Tuning a nanobody against a Kangiella carrier domain-containing protein

The target was a carrier domain-containing protein from Kangiella, and the sequence used may represent just one of its domains.

Target sequence: MTFLYKLIVLCQEYEIIPKDNIEQQLDADLLEAGIIDSMGVVLFQELLSEKFDIDVPTEKFIIELRTLRAISDYVQLQLTEEELELACA

The binder was a nanobody of 124 residues, starting from this sequence: QVQLVESGGGLVQAGGSLRLSCAASRRLDGFKAVAWFRQAPGKEREFVAKITRRTGTTTYGDSVKGRFTISRDNAEYLVYLQMDSLKPEDTAVYYCAAQELLSFGDEPEDFDYWGQGTQVTVSS

Co-folded model of the target and the binder:
Amino acid sequence: MTFLYKLIVLCQEYEIIPKDNIEQQLDADLLEAGIIDSMGVVLFQELLSEKFDIDVPTEKFIIELRTLRAISDYVQLQLTEEELELACA
Amino acid sequence: QVQLVESGGGLVQAGGSLRLSCAASRRLDGFKAVAWFRQAPGKEREFVAKITRRTGTTTYGDSVKGRFTISRDNAEYLVYLQMDSLKPEDTAVYYCAAQELLSFGDEPEDFDYWGQGTQVTVSS
């Protein structure tokens, strides 16, 4: 599976995003569209820290990481090729 | 398969120090965290310390805080446990364990690969 799909599944498990109808919203602005709120940002930070050992400051979510695709791309840049293979297996 | 090898165990007097090492047979860059556990005779395995690879975040069991220090080398193939101010109750077999990406927690079942252990004996 793609890393973006894996990230979506994890986000659904953490209750950050709904379990349905997300495929059409991969490029939607998560905050502006109301897909996540301030609690959703905290839960996303917890997911990234717990599952990937990545610490993302809140400001980055507010300024840069506004879509599921942008977050996926950012996380992938932090992972080694082996980590990506493990996550997507 | 990943193999973890502990070294540095031995006999030491109370108040002394030991440094344990954990070496992986293959790269550790595919693992989120490495931890030390210990098991004294007749007891369950006890969490000692964990260090995450990317951020270097460390976590310690209550019984060892302030006395033990976990660290890793720059090459990410070795993890160390510096044990200072050793007490007889620190006597145990010490195990290195590795935690895969996506796993989380400090319980034995949260770790995917285990070494064979090294004996640490602290005499009074």
């Amino acid at each position: 599976m793609t890393f973006l799909y894996k990230l979506i599944v994890l986000c659904q498990e953490y209750e950050i995003i709904p379990k349905d109808n997300i495929e059409q919203q991969l490029d939607a602005d998560l905050l502006e569209a109301g897909i996540i709120d301030s609690m959703g940002v905290v839960l996303f930070q917890e997911l990234l820290s717990e599952k990937f050992d990545i610490d993302v400051p809140t400001e980055k979510f507010i300024i840069e990481l506004r879509t599921l695709r942008a977050i996926s791309d950012y996380v992938q840049l932090q992972l080694t090729e082996e980590e990506l293979e493990l996550a997507c297996a | 398969q990943v193999q973890l090898v502990e070294s540095g165990g031995g006999l030491v007097q109370a108040g002394g120090s030991l440094r344990l090492s954990c070496a992986a047979s293959r790269r550790l860059d595919g693992f989120k965290a490495v931890a030390w556990f210990r098991q004294a005779p007749g007891k369950e395995r006890e969490f000692v310390a964990k260090i995450t690879r990317r951020t270097g975040t460390t976590t310690y069991g209550d019984s060892v805080k302030g006395r033990f220090t976990i660290s890793r080398d720059n090459a990410e193939y070795l993890v160390y446990l510096q044990m200072d101010s050793l007490k007889p109750e620190d006597t145990a077999v010490y195990y290195c364990a590795a935690q895969e990406l996506l796993s989380f927690g400090d319980e034995p079942e949260d770790f995917d690969y285990w070494g064979q252990g090294t004996q640490v004996t602290v005499s009074s």

The site on the target combined helices and loops. Its helical residues were Lys6, Leu10, Tyr14, Ser49 through Phe52, Gln78, Glu82, Glu83, Leu86 and Ala87, while loops contributed Asp53, Ile54, Asp55, Leu79 and Thr80. The nanobody met this surface with its three binding loops, CDR1, CDR2 and CDR3. Numbering here is sequential along each chain and follows no antibody scheme.

All structures and binding effects were computed, and only experiments could confirm them. Each candidate was made from the best design so far, called the baseline, and compared with it.

F104R in the binder was expected to lower affinity for the target. Phe104, in CDR3, had rested against the target's Glu50. An arginine might seem a natural partner for that glutamate, but this candidate could not be placed reliably on the target. A nearby opposite charge was evidently not enough to make the exchange worthwhile.

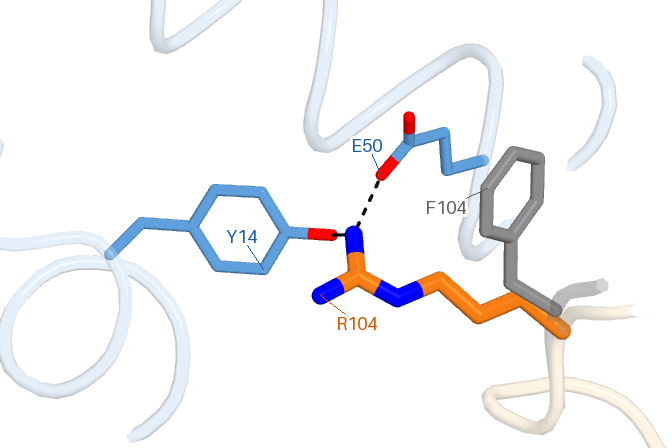
F104R beside target Tyr14 and Glu50, with the old side chain in gray, the new one in orange and target residues in blue. These views use one predicted model apiece and draw its polar contacts as dashes; the text counts only contacts that most of the models share.

D29Y/K32I/T52S, compared with the baseline, was predicted to reduce affinity. In CDR1, Asp29 had only grazed target Glu83, whereas Lys32 had hydrogen-bonded to the backbone of target Glu50 and lain against Phe52 and Asp53. Thr52, in CDR2, had hydrogen-bonded to target Asp53. Isoleucine cannot supply lysine's side-chain hydrogen bond, a plausible cost, but with no dependable model of the complex and three simultaneous changes, no single substitution could be blamed.

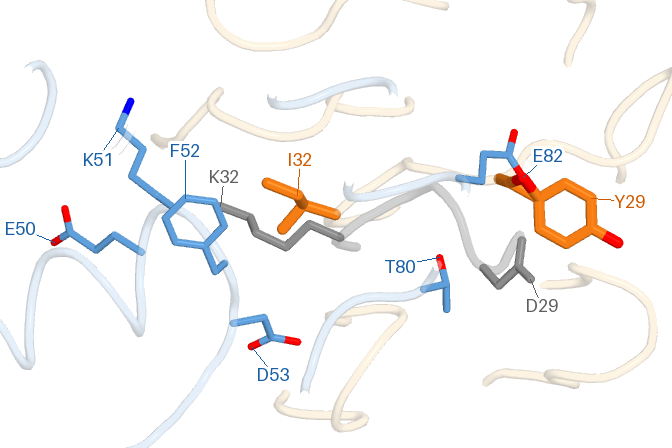
K32I and D29Y with target Glu50, Lys51, Phe52, Asp53, Thr80 and Glu82.

With R27K/L101V/L102A introduced, the binder's predicted affinity fell. Arg27, in CDR1, had no stable contact. In CDR3, Leu101 had packed against target Phe52, Leu79 and Glu83, and Leu102 against target Phe52 and Ala87 while its backbone bonded to target Lys51. The new binding geometry was uncertain. Shortening both leucines may have removed useful nonpolar contact, although their effects were not separated from that of R27K.

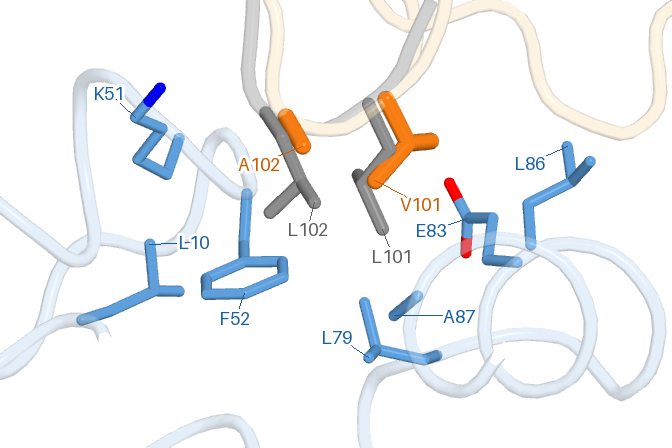
L101V and L102A among target Leu10, Lys51, Phe52, Leu79, Glu83, Leu86 and Ala87.

Edited by L102K, the binder was predicted to bind less strongly. No trustworthy arrangement of the complex emerged. Lysine could in principle keep the backbone hydrogen bonds to target Lys51, so the likelier problem was placing a charge where leucine had met the target's nonpolar Phe52 and Ala87.

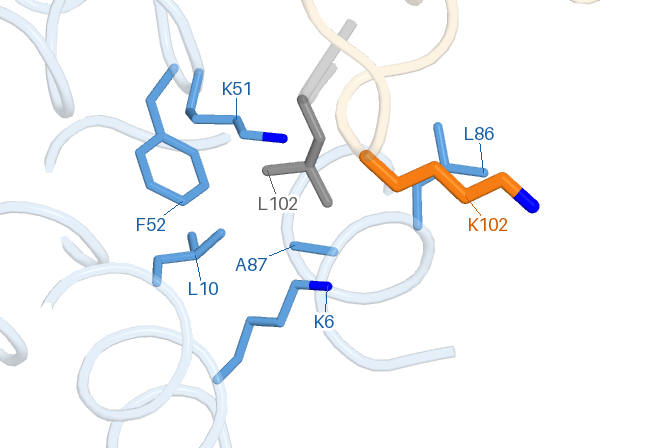
L102K with target Lys6, Leu10, Lys51, Phe52, Leu86 and Ala87.

L102W in the binder was expected to leave affinity about the same. Tryptophan kept the packing against target Phe52 and Ala87 and extended it to Phe3, Lys6 and Leu7, but lacked leucine's backbone bonds to target Lys51. Elsewhere, binder Arg26 gained a salt bridge to target Glu85, binder Asp29 a backbone bond to target Thr80, and binder Phe31 contact with target Leu86. Binder Lys32 and Arg54 lost their bonds to the backbone of target Glu50 and Phe52, respectively, and Lys32 also left target Asp53. Gains and losses apparently balanced, and the substitution was not kept.

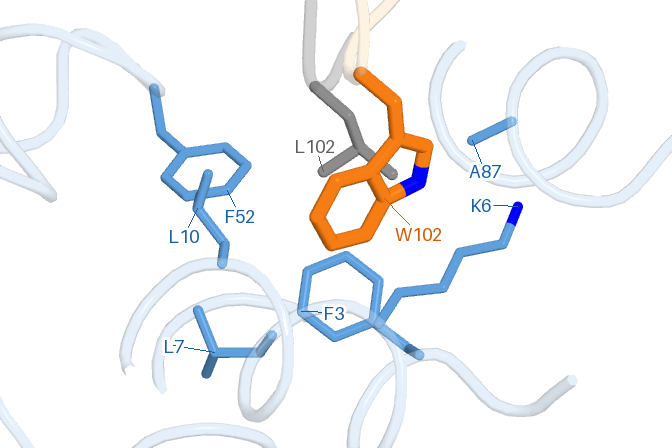
L102W with target Phe3, Lys6, Leu7, Leu10, Phe52 and Ala87, with the old binder superimposed on the new pose.

T52L, compared with the baseline, was predicted to reduce affinity. Binder Thr52 had both touched target Asp53 and hydrogen-bonded to it. The leucine candidate's contacts could not be established, but a larger side chain with no hydroxyl was probably a poor neighbor for a carboxylate.

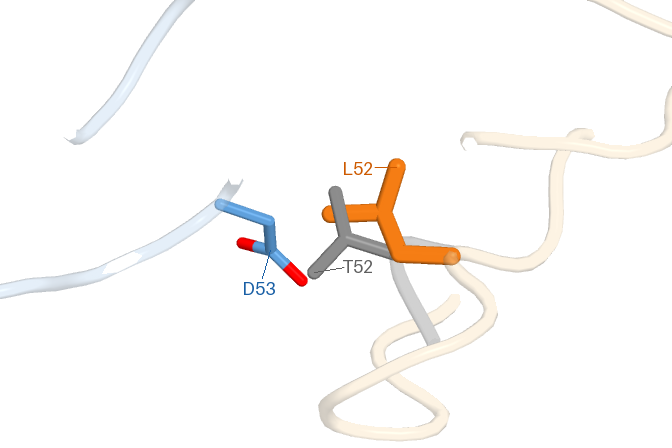
T52L beside target Asp53.

With F104W introduced, computed affinity fell. Tryptophan preserved the aromatic character of the residue lying against target Glu50, yet the complex had no well-defined geometry. Together with the arginine result, this suggested that binder position 104 had little room for a longer or bulkier side chain.

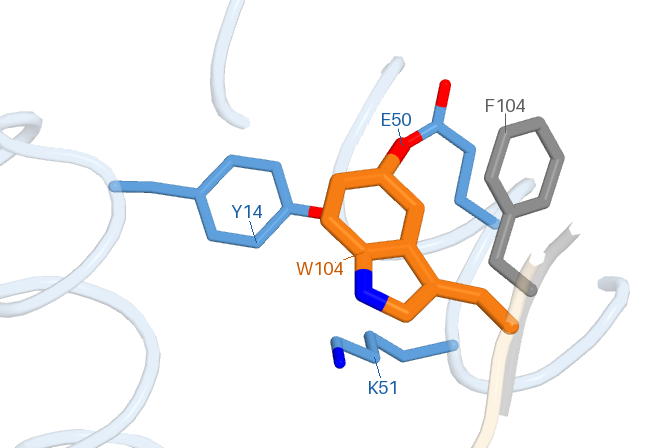
F104W near target Tyr14, Glu50 and Lys51.

Once edited by R54N, the binder was expected to hold the target less tightly. Arg54, in CDR2, had hydrogen-bonded to the backbone of target Phe52, Asp53 and Gln78, packed against Asp53 and Ile54, and formed a salt bridge with Glu83. The candidate could not be positioned with confidence. Asparagine is short and neutral, so it probably could not span this network or replace the charge pairing.

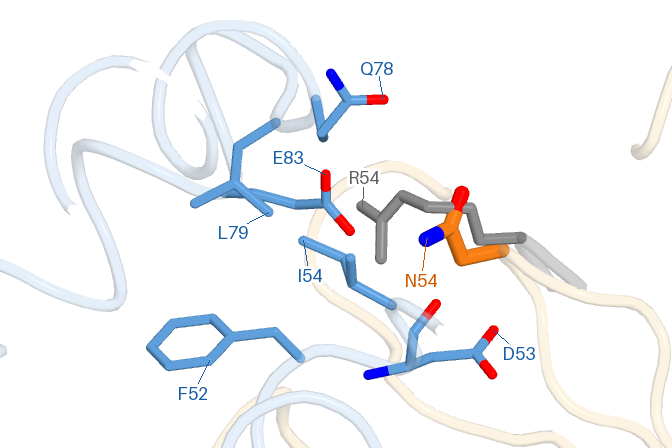
R54N overlaid on the earlier design's pose, with target Phe52, Asp53, Ile54, Gln78, Leu79 and Glu83.

R26K/R54S/F104W in the binder was expected to lower affinity. It altered the CDR1 arginine paired with target Glu82, the CDR2 arginine paired with target Glu83, and the CDR3 ring against target Glu50. The model was too uncertain to show what replaced those contacts. F104W had already been unfavorable alone, and serine lacks arginine's reach and charge, so several losses may have combined.

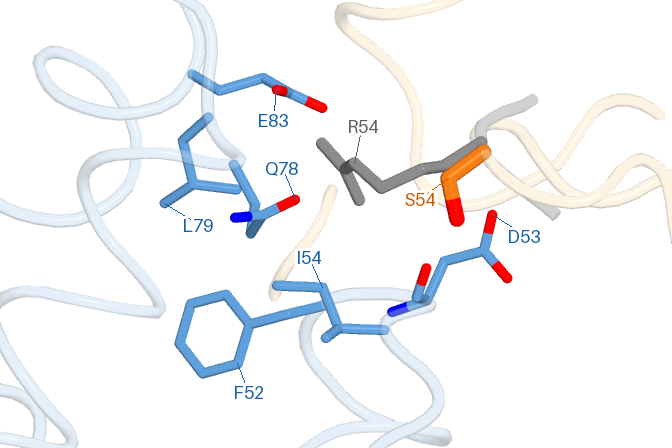
R54S overlaid on the earlier design's pose, with target Phe52, Asp53, Ile54, Gln78, Leu79 and Glu83.

L102N, relative to the baseline, was predicted to reduce affinity. Asparagine is close to leucine in size but polar, and it gave no reliable binding arrangement. Since lysine had also fared poorly while tryptophan was tolerated, the target surface around Phe52 and Ala87 appeared to prefer a hydrophobic partner.

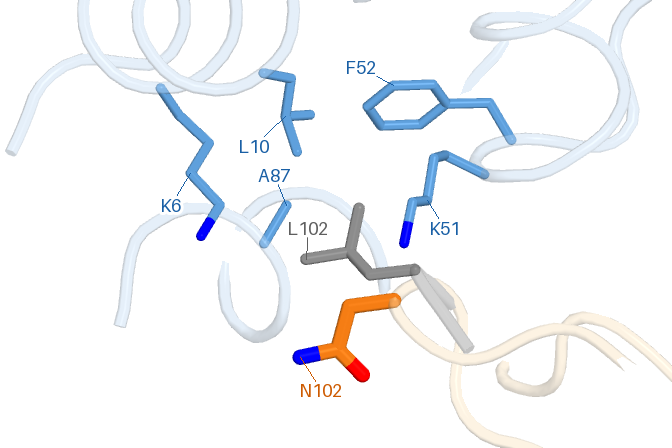
L102N overlaid on the earlier design's pose, with target Lys6, Leu10, Lys51, Phe52 and Ala87.

With R27K introduced alone, predicted affinity fell. Binder Arg27 had made no persistent contact with the target, and the lysine version could not be placed securely despite keeping the charge. The contacts did not explain this result. The starting design remained the baseline.

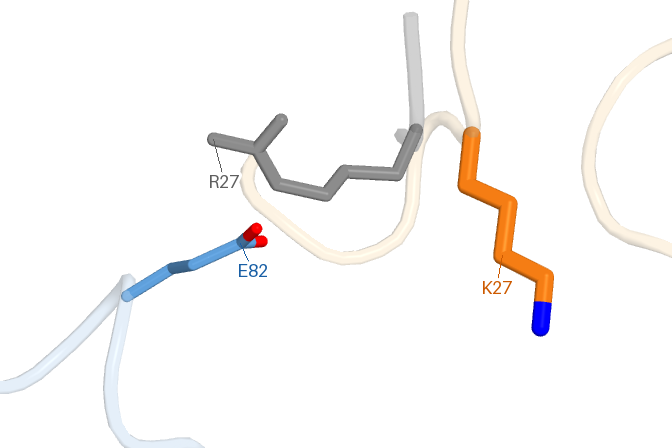
R27K near target Glu82.

Edited by T57K, the binder was predicted to bind more strongly. Thr57, in CDR2, had lacked a steady partner, whereas lysine formed a hydrogen bond with target Ser49 and a salt bridge with target Asp55. Its length and positive charge apparently recruited a part of the site that threonine could not engage, outweighing lost packing between binder Glu100 and target Leu86. This candidate became the baseline.

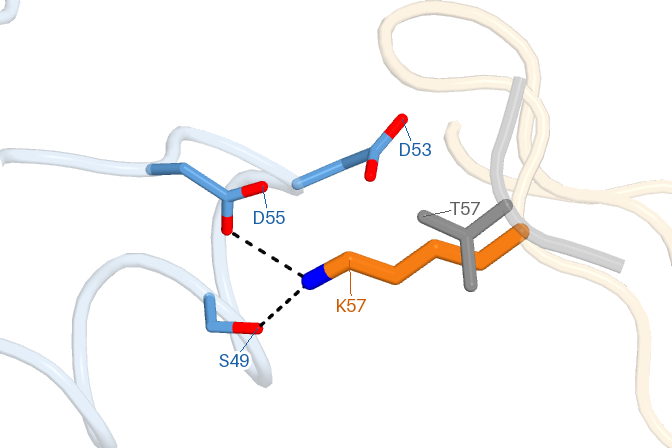
T57K with target Ser49, Asp53 and Asp55.

G30Y in this binder was expected to lower affinity. Gly30, in CDR1, had only brushed target Glu82, Glu83 and Leu86, and the tyrosine candidate yielded no dependable structure of the complex. Glycine permits backbone shapes that other residues resist, so the loop, with its existing neighbors, may have struggled to accommodate a large ring.

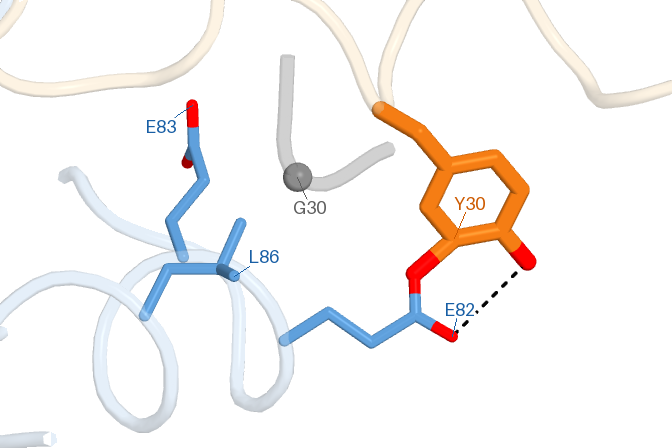
G30Y beside target Glu82, Glu83 and Leu86.

F104V, compared with the baseline, was predicted to enhance affinity. Phenylalanine had packed against target Glu50 alone, while valine lay against both Glu50 and Lys51. A compact, branched side chain may have let CDR3 settle more snugly on the helix, which would also fit the poor results with arginine and tryptophan. F104V was carried forward with T57K.

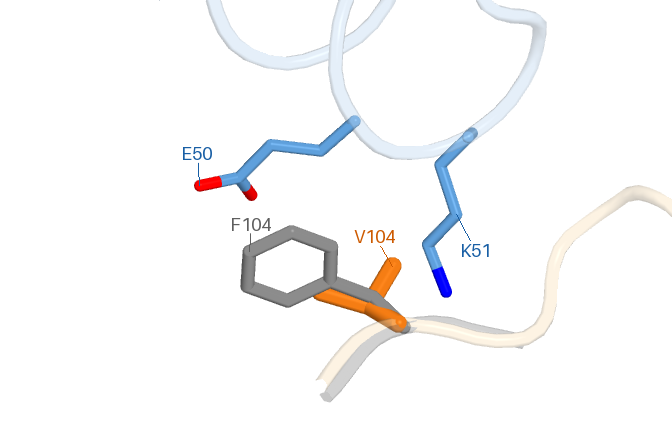
F104V beside target Glu50 and Lys51.

With T52K introduced, modelled affinity fell. Lysine still touched target Asp53, but it lost threonine's hydrogen bond and formed no salt bridge in return. Binder Lys57 also lost its bond to target Ser49. As with leucine, the result suggested that a small, well-placed hydroxyl suited this position better than a longer side chain, even one of complementary charge.

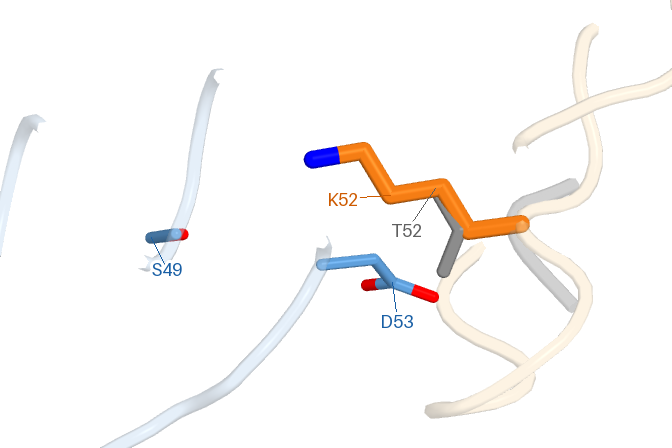
T52K with target Ser49 and Asp53.

Edited by E100K, the binder was predicted to bind about as strongly as before. At this CDR3 position, glutamate and lysine alike made only glancing contact with target Leu86. Neither had a charged partner, which may explain why reversing the charge mattered little here. The baseline kept Glu100.

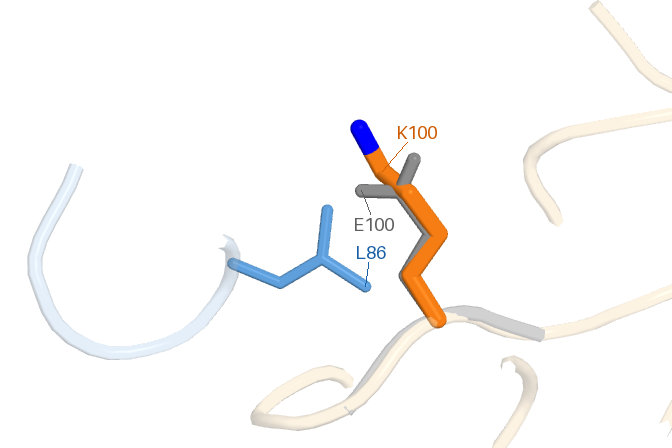
E100K near target Leu86.

D29K/G30Y/R54N in the binder was expected to lower affinity sharply. Binder Asp29 had sat near the like-charged target Glu82, and its lysine replacement merely skimmed target Glu83. The new Tyr30 packed against and hydrogen-bonded to target Glu82, which glycine had hardly reached. Binder Asn54, however, held only target Asp53, giving up arginine's contacts with Phe52, Ile54, Gln78 and Glu83, and binder Leu102 lost its packing against target Ala87. The missing arginine network was a likely contributor, given the result for R54N alone, but the size of the drop could not be assigned to one substitution.

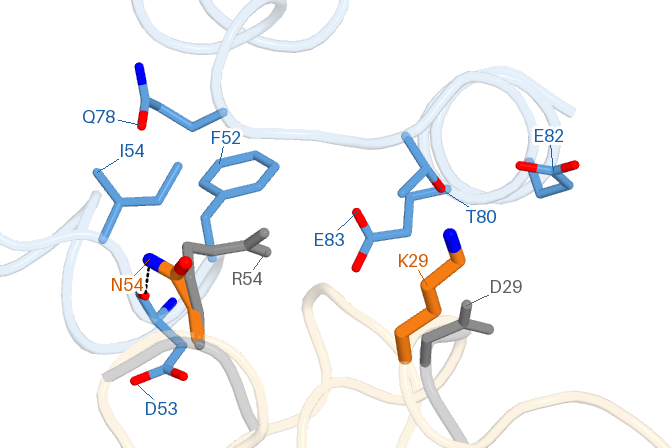
R54N and D29K with target Phe52, Asp53, Ile54, Gln78, Thr80, Glu82 and Glu83.

R26N/G30Y/F31I, compared with the baseline, was predicted to enhance affinity. Within CDR1, Asn26 gave up arginine's salt bridge to target Glu82, while Tyr30 turned glycine's faint contacts with target Glu82 and Leu86 into packing. Binder position 31 had no steady contact before or after, and the backbone of binder Asp29 gained a hydrogen bond to target Thr80. Because G30Y alone had been unfavorable on an earlier baseline, the neighboring changes may have helped the loop accommodate it. The credit belonged to the combination, and all three substitutions entered the baseline.

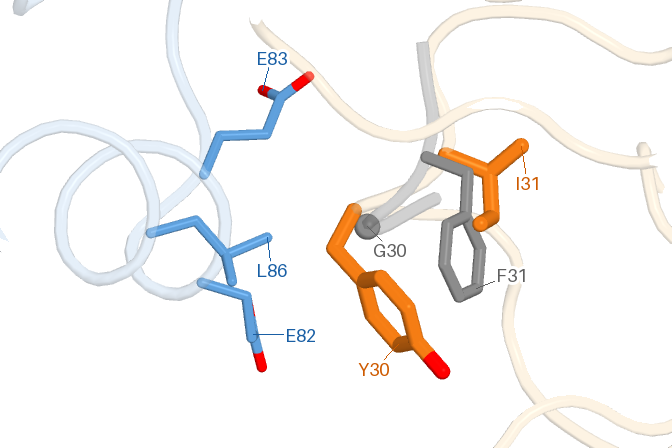
G30Y and F31I with target Glu82, Glu83 and Leu86.

With E100K introduced on this new baseline, predicted affinity rose. Lysine now packed against target Leu86, which glutamate had only grazed, although the backbone bond from binder Asp29 to target Thr80 disappeared. Lysine's long hydrocarbon stem can lie against a leucine, and its charge may have suited the acidic helix. The same substitution had been neutral earlier, so its benefit appeared to depend on the altered CDR1. It was kept.

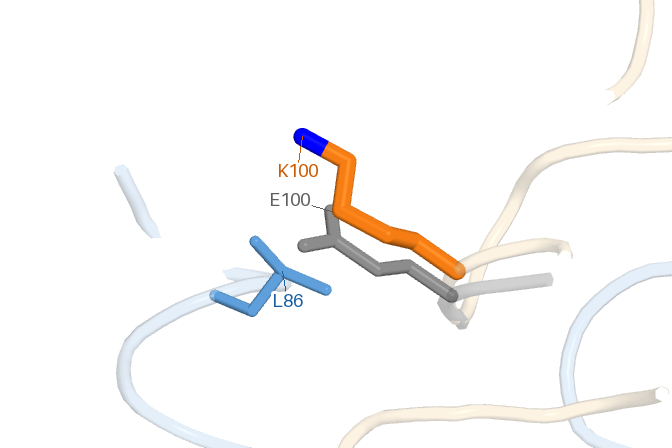
E100K beside target Leu86.

That candidate was the best design overall. It carried R26N/G30Y/F31I/T57K/E100K/F104V, was predicted to bind far better than the starting nanobody, and had a confidently modelled interface.

Final sequence: QVQLVESGGGLVQAGGSLRLSCAASNRLDYIKAVAWFRQAPGKEREFVAKITRRTGKTTYGDSVKGRFTISRDNAEYLVYLQMDSLKPEDTAVYYCAAQKLLSVGDEPEDFDYWGQGTQVTVSS

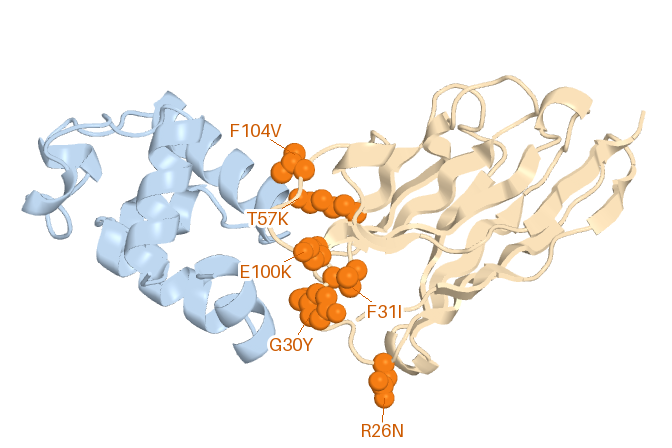
The whole final complex, with the target in pale blue, the binder in pale orange and side chains that differ from the start as orange spheres.

Against this target, the predictions favored a polar, positively charged CDR2. Binder Thr52 and Thr55 hydrogen-bonded to target Asp53, binder Arg53 and Arg54 paired with target Glu83, and Arg54 also gripped the target's backbone. Lysine at binder position 57 extended this network to target Ser49 and Asp55. In CDR3, the predictions favored sizeable hydrophobic residues against target Phe52, supplied by binder Leu101 and Leu102, and a compact valine at 104 against target Glu50 and Lys51.

In CDR1, the favored design retained Lys32, bonded to the backbone of target Glu50, and Arg27, which in the final model formed a salt bridge with target Glu82. Binder Tyr30 was favored only in company with Asn26 and Ile31, though its packing was not among the final model's main contacts, and binder Lys100 only after that loop had changed. The predictions argued against shortening binder Arg54, swapping Arg27 for lysine, replacing Thr52 with a longer side chain, putting a polar or charged residue at 102, or enlarging the side chain at 104.